The target was a CpXC domain-containing protein from Actinomycetes.

Target sequence: MTEFGCARCSGEDALTALAFCTTRLNKTHRLVERSHFSISLRRCPECGQSFAAIFTEFVDTSGGEDAQYFDFVPLTTAEVSTLAAQGARIDLAELGALGSVRRRLSSSWPTGGEKEIAWRTDSLSVREGH

Starting minibinder sequence: DTEFIRKLMEEKNDGRFIRIIDFIVDFIREYYNNEDDPDLKELYDLLEKVPQVPRKDLKDHFKKILAVFEKVDKKAQ

Predicted structure:
Amino acid sequence: MTEFGCARCSGEDALTALAFCTTRLNKTHRLVERSHFSISLRRCPECGQSFAAIFTEFVDTSGGEDAQYFDFVPLTTAEVSTLAAQGARIDLAELGALGSVRRRLSSSWPTGGEKEIAWRTDSLSVREGH
Amino acid sequence: DTEFIRKLMEEKNDGRFIRIIDFIVDFIREYYNNEDDPDLKELYDLLEKVPQVPRKDLKDHFKKILAVFEKVDKKAQ
Repeated sequence: MTEFGCARCSGEDALTALAFCTTRLNKTHRLVERSHFSISLRRCPECGQSFAAIFTEFVDTSGGEDAQYFDFVPLTTAEVSTLAAQGARIDLAELGALGSVRRRLSSSWPTGGEKEIAWRTDSLSVREGH
Repeated sequence: DTEFIRKLMEEKNDGRFIRIIDFIVDFIREYYNNEDDPDLKELYDLLEKVPQVPRKDLKDHFKKILAVFEKVDKKAQ
């Protein structure tokens, strides 16, 4: 049971939800677009649930196994308006705090480690990558 | 359009798959709207499998994606 979204974008199986969210959400705002860091606002076309989609990459110059982190943080309509108004000057600590107080969809793939795809409720630290 | 994806696929690391997915989905949403196209259905099926593809197999999987995307791209022209 979720307070956000529908069975497709927010269902219990995180792998299925990630497959949907990475391919089917409509990108409504592009807040940050850098080589190793992006933040966009996206909306589920099935139910209208909005997310902050946060991608961070840390380049592995020695082994070519870049660390990659992708998070979808569900947002209320008011939160979408607040983040959209900030634009490229979005407060990363505030965004991390939003992702730390609710269930978010997380894909974590550290250098040399295993990819983990899960719904998470733990702390989110938003970093810009390199 | 496909040249950008080819350049990303030539990188030696595994970091490029999210950018390739985003580019393809943005292109489809902006320039192509034939949801009954079997090539488009195949493309989405391949994209949806990416999260479960092992690191060692990603390059070959994205080669398949590019081949189907080229067919869709030609139809959008």

All structures and outcomes described here were predicted by a structural model rather than measured, and although plausible, they remain unverified.

## Candidate 1: K12R/R29Q

The double substitution K12R/R29Q was computed to be favorable relative to the starting design. In binder helix 2, Arg29 had hydrogen-bonded to the target's Asn26 and Arg24 backbone. Gln29 kept the first bond and moved the second to the backbone of target Leu25. Loop position 12 made no lasting contact as either lysine or arginine. A shorter, neutral amide may have suited this basic stretch of the target, although the two substitutions were not separated. The candidate became the template, the design on which further substitutions were made.

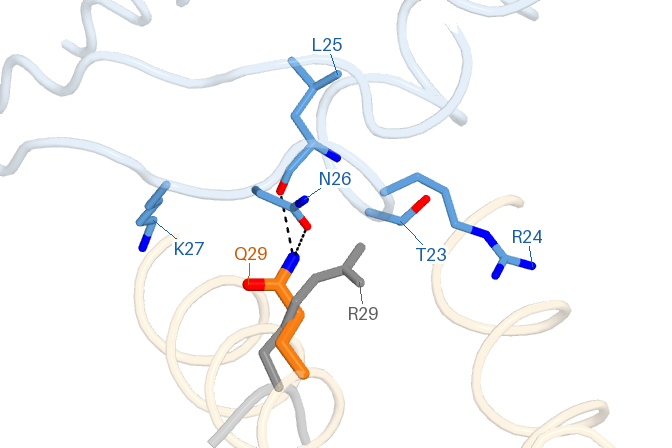
R29Q is shown with the old side chain in gray, the new one in orange, and target residues including Arg24, Leu25 and Asn26 in blue. The close-ups each come from a single predicted structure, whose polar contacts are dashed; some don't hold up in repeat predictions, and the text doesn't count them.

## Candidate 2: N13H

N13H was computed to be neutral. In the binder loop before helix 2, Asn13 had only grazed target His36, Glu57 and Asp66, whereas histidine formed a hydrogen bond to Glu57. The added bond brought no evident benefit, and the template was retained.

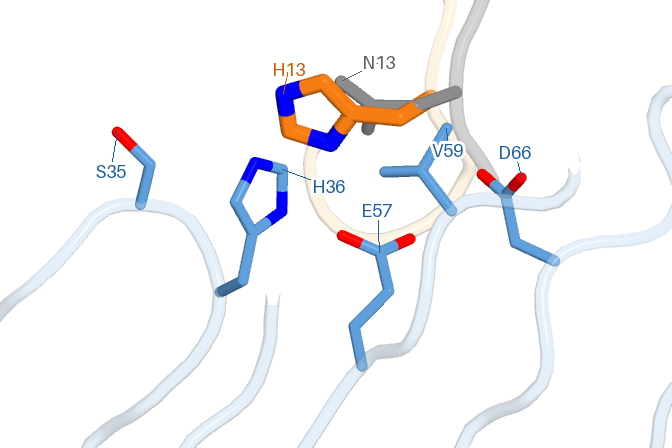
N13H is shown beside target His36, Glu57 and Asp66.

## Candidate 3: E48I/P51Y

Two substitutions in helix 3, E48I/P51Y, were together computed to be unfavorable. Glu48 had rested against target Thr23 and formed a salt bridge with Arg24; isoleucine touched only target Ala19. Tyr51 kept proline's contact with target Leu18 and hydrogen-bonded to Thr22, but gave up the contact with Ala19 and a main-chain bond to Lys115. Hydrogen bonds from binder Asp14 and Gln29 to target Asp66 and Asn26, respectively, also disappeared. The losses probably outweighed the new bond, and the pair was discarded.

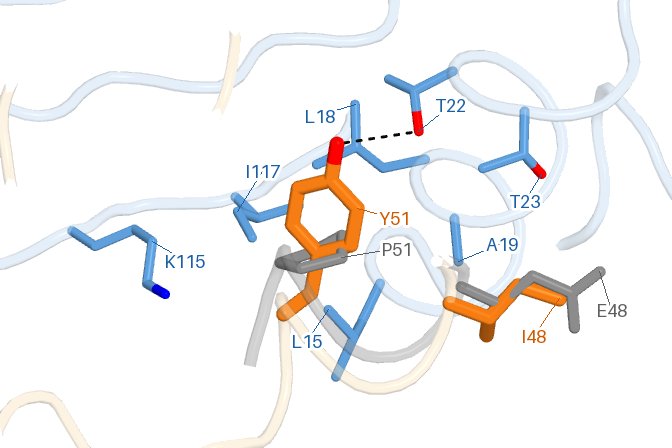
E48I/P51Y is shown with target Leu18, Ala19, Thr22, Thr23 and Lys115.

## Candidate 4: L47E

On its own, L47E was computed to be strongly unfavorable. Leu47, in binder helix 3, had scarcely reached target Thr23, and glutamate lay more closely against it. Meanwhile, binder Gln29 exchanged its hydrogen bonds to target Leu25 and Asn26 for one to the Lys27 backbone. Since leucine had offered so little direct contact, it may have served to hold the binder's helices in place, a task for which a charged group is poorly suited. Leu47 was kept.

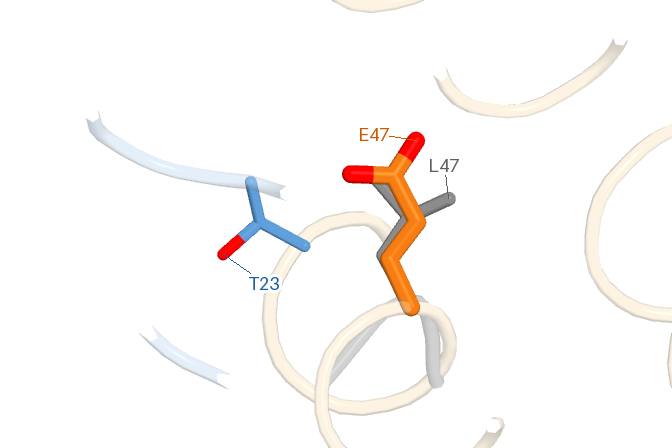
L47E is shown next to target Thr23.

## Candidate 5: D22N/R55F

A strongly unfavorable effect was computed for D22N/R55F. Asp22, in binder helix 2, had formed salt bridges with target Lys27 and Arg42, which neutral asparagine could not sustain. In helix 4, Arg55 had lain against target Glu65 and Trp109, and phenylalanine retained only the tryptophan contact. Main-chain bonds from binder Asp14 and Gly15 were lost as well, despite new polar contacts elsewhere. Removing two charges complementary to the target was a likely cause, but their shares could not be assigned. The template stood.

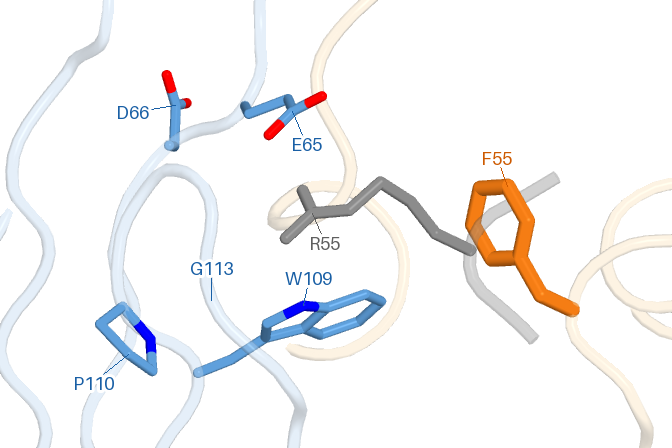
R55F is shown among target Glu65, Asp66, Trp109 and Pro110.

## Candidate 6: Q29F/E48P

Q29F/E48P was computed to be highly unfavorable and was not carried forward. Phe29 lay against target Asn26, but its ring could not reproduce glutamine's hydrogen bonds to that residue and Leu25. Pro48 contacted target Ala19 and Thr23 without the former salt bridge to Arg24, and binder Tyr44 lost contact with target Thr23. Besides removing a charge, proline may have distorted helix 3, since it lacks the amide hydrogen used in helical bonding.

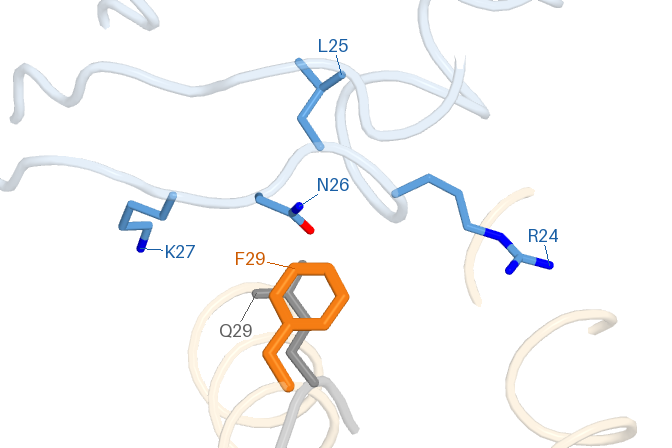
Q29F is shown alongside target Arg24, Leu25, Asn26 and Lys27.

## Candidate 7: I18V/Y44D

For I18V/Y44D, the computed effect was unfavorable. Ile18, in binder helix 2, had touched both Phe55 and Phe70 of the target, while the smaller valine reached only Phe55. In helix 3, Tyr44 had covered target Thr23 and Arg24, and aspartate merely brushed the latter. Binder Asp14 and Gly15 also lost main-chain bonds to the target. Both substitutions reduced packing, and a charge opposite to that of the nearby arginine apparently did not compensate. The template was unchanged.

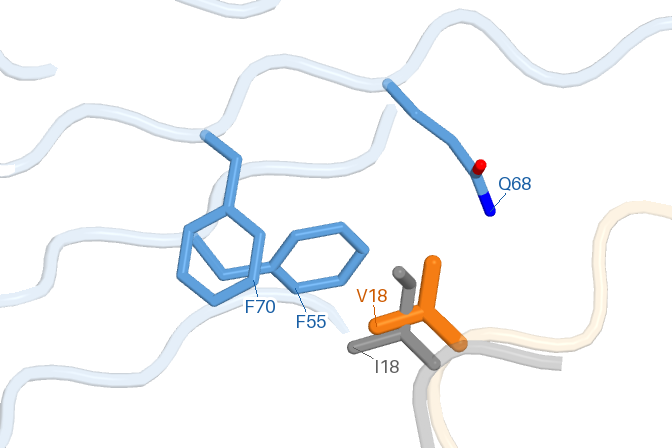
I18V is shown facing target Phe55, Gln68 and Phe70.

## Candidate 8: R55H

The single substitution R55H was computed to be unfavorable. Like arginine, histidine lay against target Trp109, and it also hydrogen-bonded to Glu65, but the main-chain bond from binder Asp14 to target Asp66 was lost. A short, mostly uncharged ring was presumably a poorer match than a long cation for this acidic target loop, and Arg55 stayed.

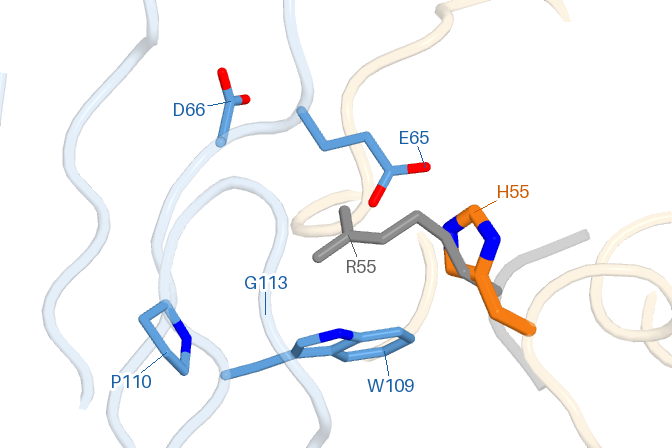
R55H is shown near target Glu65, Asp66 and Trp109.

## Candidate 9: I18V/P51V

In combination, I18V/P51V was computed to be favorable. Val18 again kept target Phe55 and lost Phe70. Val51 preserved proline's contacts with target Leu18 and Ala19 and its main-chain bond to Lys115, while also reaching Leu15. Fuller coverage of this hydrophobic face of a target helix was a plausible explanation, as was relief from a proline within binder helix 3, although P51V was not examined alone. Both valines entered the template.

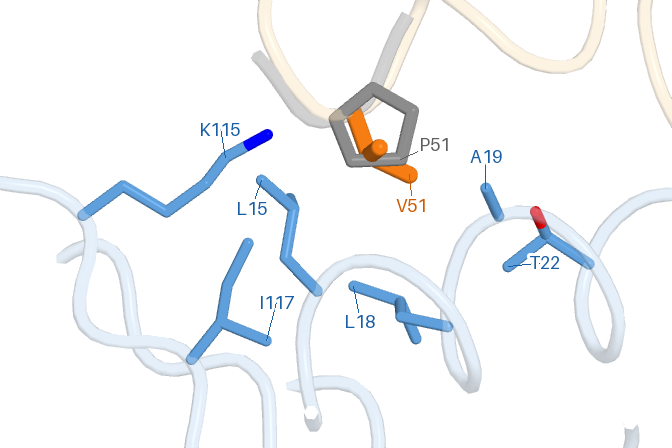
P51V is shown against target Leu15, Leu18, Ala19 and Lys115.

## Candidate 10: R55K

An unfavorable result was computed for R55K. In the current template, Arg55 lay against target Glu65 and Trp109 and hydrogen-bonded to the backbones of Asp66, Trp109 and Pro110. Lysine kept only the packing against the tryptophan. Positive charge alone therefore seemed insufficient: the flat guanidinium group of arginine can bridge several separated carbonyls more readily than a single amine can. Arginine was retained.

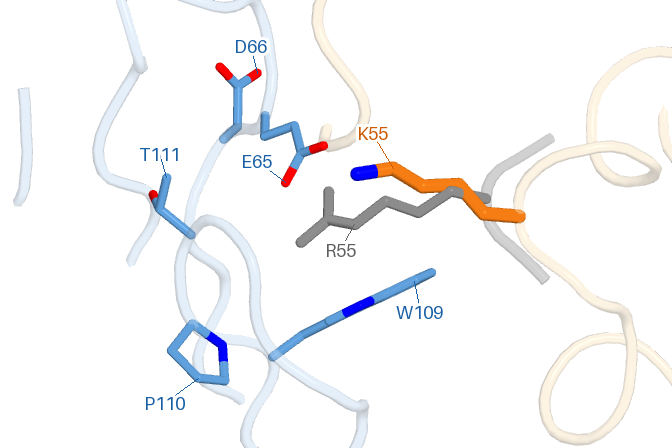
R55K is shown with target Glu65, Asp66, Trp109 and Pro110.

## Candidate 11: D26E

D26E, in helix 2, was computed to be favorable. Glutamate maintained aspartate's salt bridges with target Lys27 and Arg30 and additionally packed against Lys27. Farther away, binder Asn13 gained contact with target His36 and a hydrogen bond to Glu57. The extra methylene may have let the acid reach its partners while the binder settled more comfortably. Glu26 was incorporated into the template.

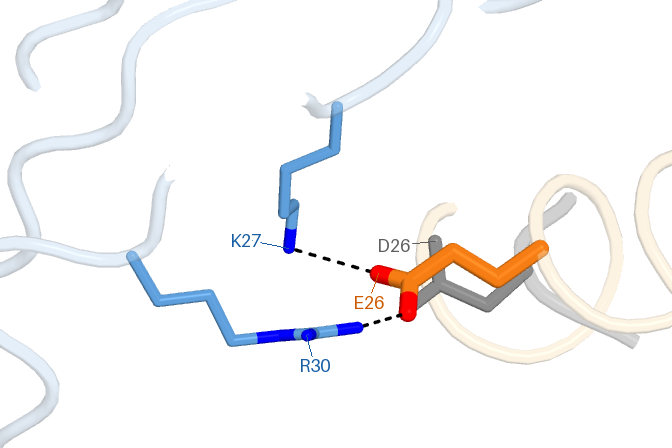
D26E is shown beside target Lys27 and Arg30.

## Candidate 12: D22E

Lengthening the acid one helical turn away, D22E, was computed to make no appreciable difference. Both side chains formed salt bridges with target Lys27 and Arg42, although binder Asn13 and Glu26 lost their respective packing against target His36 and Lys27. Charge appeared to matter more than length here, and the template kept Asp22.

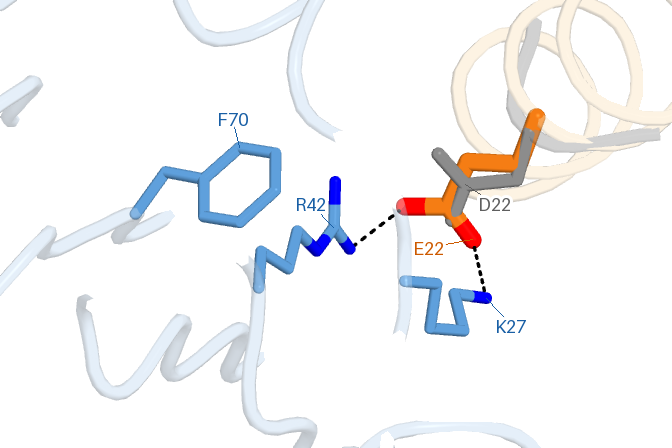
D22E is shown with target Lys27, Arg42 and Phe70.

## Candidate 13: N13H

When N13H was introduced into the updated template, it was again computed to be neutral. By now Asn13 packed against target His36 and Glu57 and hydrogen-bonded to the latter, and histidine reproduced these interactions. The two polar side chains seemed interchangeable, and asparagine remained.

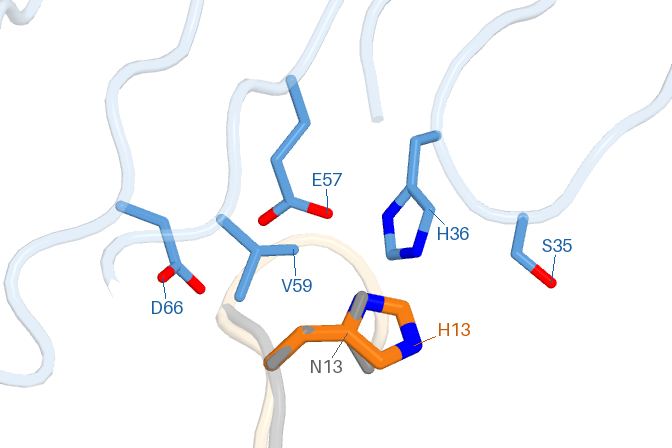
N13H is shown near target His36, Glu57 and Val59.

## Candidate 14: N13Y/L47N

The pair N13Y/L47N was computed to be markedly unfavorable and was set aside. Tyr13 lost asparagine's contacts with target His36 and Glu57 and found no stable replacement, while Asn47, like leucine, hardly touched target Thr23. Binder Asp14 and Gly15 lost main-chain bonds, and binder Phe17 and Arg19 made new contacts, suggesting a shifted pose. Either the bulky ring in the loop or the loss of a hydrophobic residue at position 47, as in candidate 4, could have been responsible.

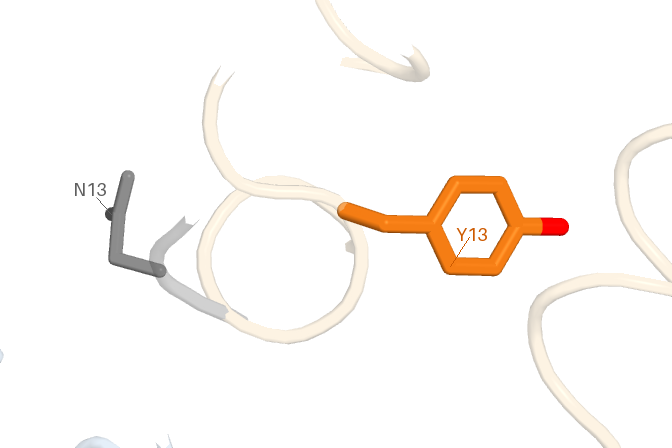
N13Y is shown with the old binder superimposed on the new pose, where no target residue is near enough to be drawn.

## Candidate 15: N13T/V51W

N13T/V51W was computed to be unfavorable by a wide margin. Thr13 did not maintain the loop's contacts with target His36 and Glu57. Trp51 left target Leu15 but added Thr22, Phe70 and Ile117, including a hydrogen bond to the threonine. At the same time, binder Asp14 lost its main-chain bonds to target Glu57, Asp66 and Gln68. The large indole may have gained local contact by displacing the binder, although the loop substitution could equally have disturbed its neighbor. Neither was adopted.

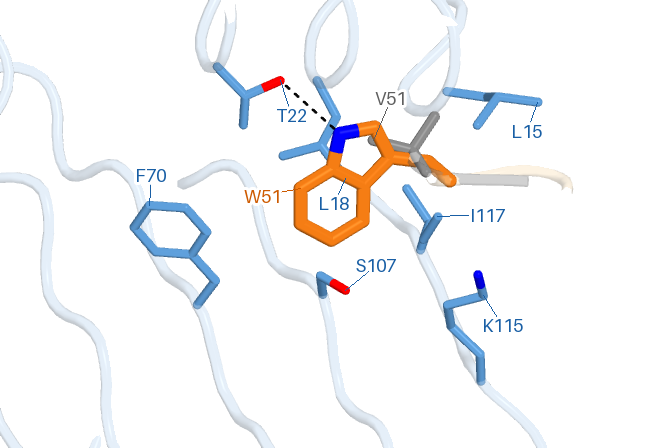
V51W is shown among target Leu15, Leu18, Thr22, Phe70 and Ile117.

## Candidate 16: E48Y

Essentially no change was computed for E48Y. Tyrosine gave up glutamate's contact with target Thr23 and its salt bridge with Arg24, settling against Ala19 instead. That salt bridge thus appeared dispensable, at least when other packing replaced it. Glu48 remained in the template.

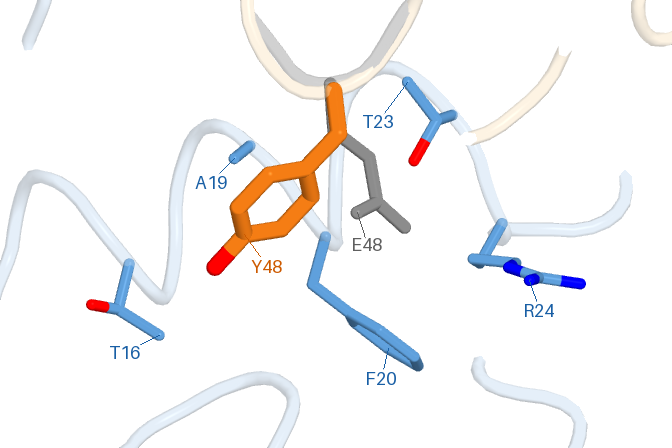
E48Y is shown alongside target Ala19, Thr23 and Arg24.

## Candidate 17: E26D/V51P

Restoring two starting residues with E26D/V51P was computed to be unfavorable. Asp26 still formed salt bridges with target Lys27 and Arg30 but no longer packed against the lysine, and Pro51 did not reach target Leu15. Binder Asn13 also lost its hold on target His36 and Glu57. These losses mirrored the gains of candidates 9 and 11, and the template was kept.

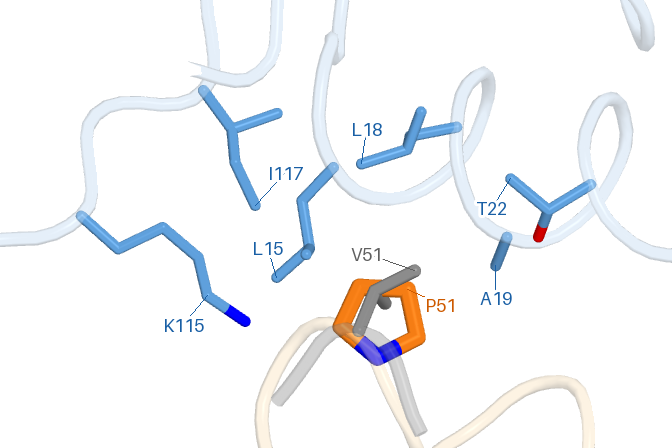
V51P is shown facing target Leu15, Leu18, Ala19 and Lys115.

## The resulting design and the target's preferences

The best design overall was candidate 11, which carried K12R/I18V/D26E/R29Q/P51V. It was computed to be far more favorable than the starting design, and its interface was predicted with confidence.

Final sequence: DTEFIRKLMEERNDGRFVRIIDFIVEFIQEYYNNEDDPDLKELYDLLEKVVQVPRKDLKDHFKKILAVFEKVDKKAQ

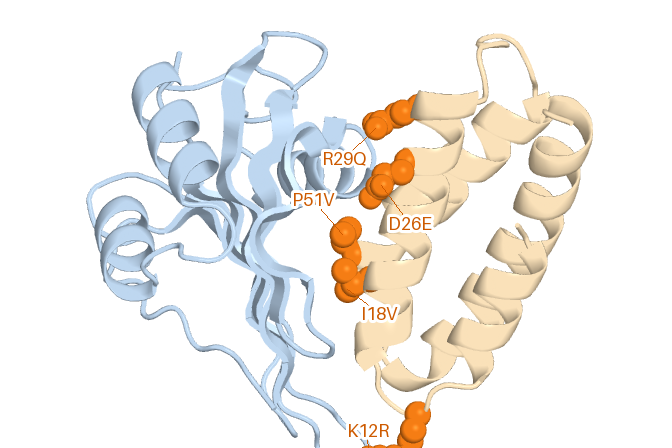
The whole final complex is shown with the target in pale blue, the binder in pale orange, and side chains that differ from the start as orange spheres.

Along binder helix 2, the predictions favored acids facing the target's Lys27, Arg30 and Arg42: either aspartate or glutamate at position 22, and preferably glutamate at 26. Beside them, a hydrogen-bonding Gln29 suited target Leu25 and Asn26. Hydrophobic contact came from modest aliphatic side chains. In the final model, binder Val18 met target Phe55 and Phe70, binder Val25 met target Thr23, and binder Val51 covered target Leu15, Leu18 and Ala19. At position 55, arginine was preferred to both lysine and histidine, probably because it combined packing against target Trp109 with bonds to the surrounding backbone. Position 13 accepted asparagine or histidine, and position 48 glutamate or tyrosine.

The predictions argued against replacing binder Leu47 with a charged, and perhaps any polar, residue, despite its marginal contact. On the less direct evidence of paired substitutions, they also disfavored large aromatics at 51, phenylalanine at 29, proline at 48, aspartate at 44, tyrosine or threonine at 13, and loss of the charge at 22. Many unfavorable candidates lost main-chain bonds from binder Asp14 or Gly15 to target Glu57, Asp66 or Gln68, so the predictions favored side chains that improved local fit while leaving the start of helix 2 anchored.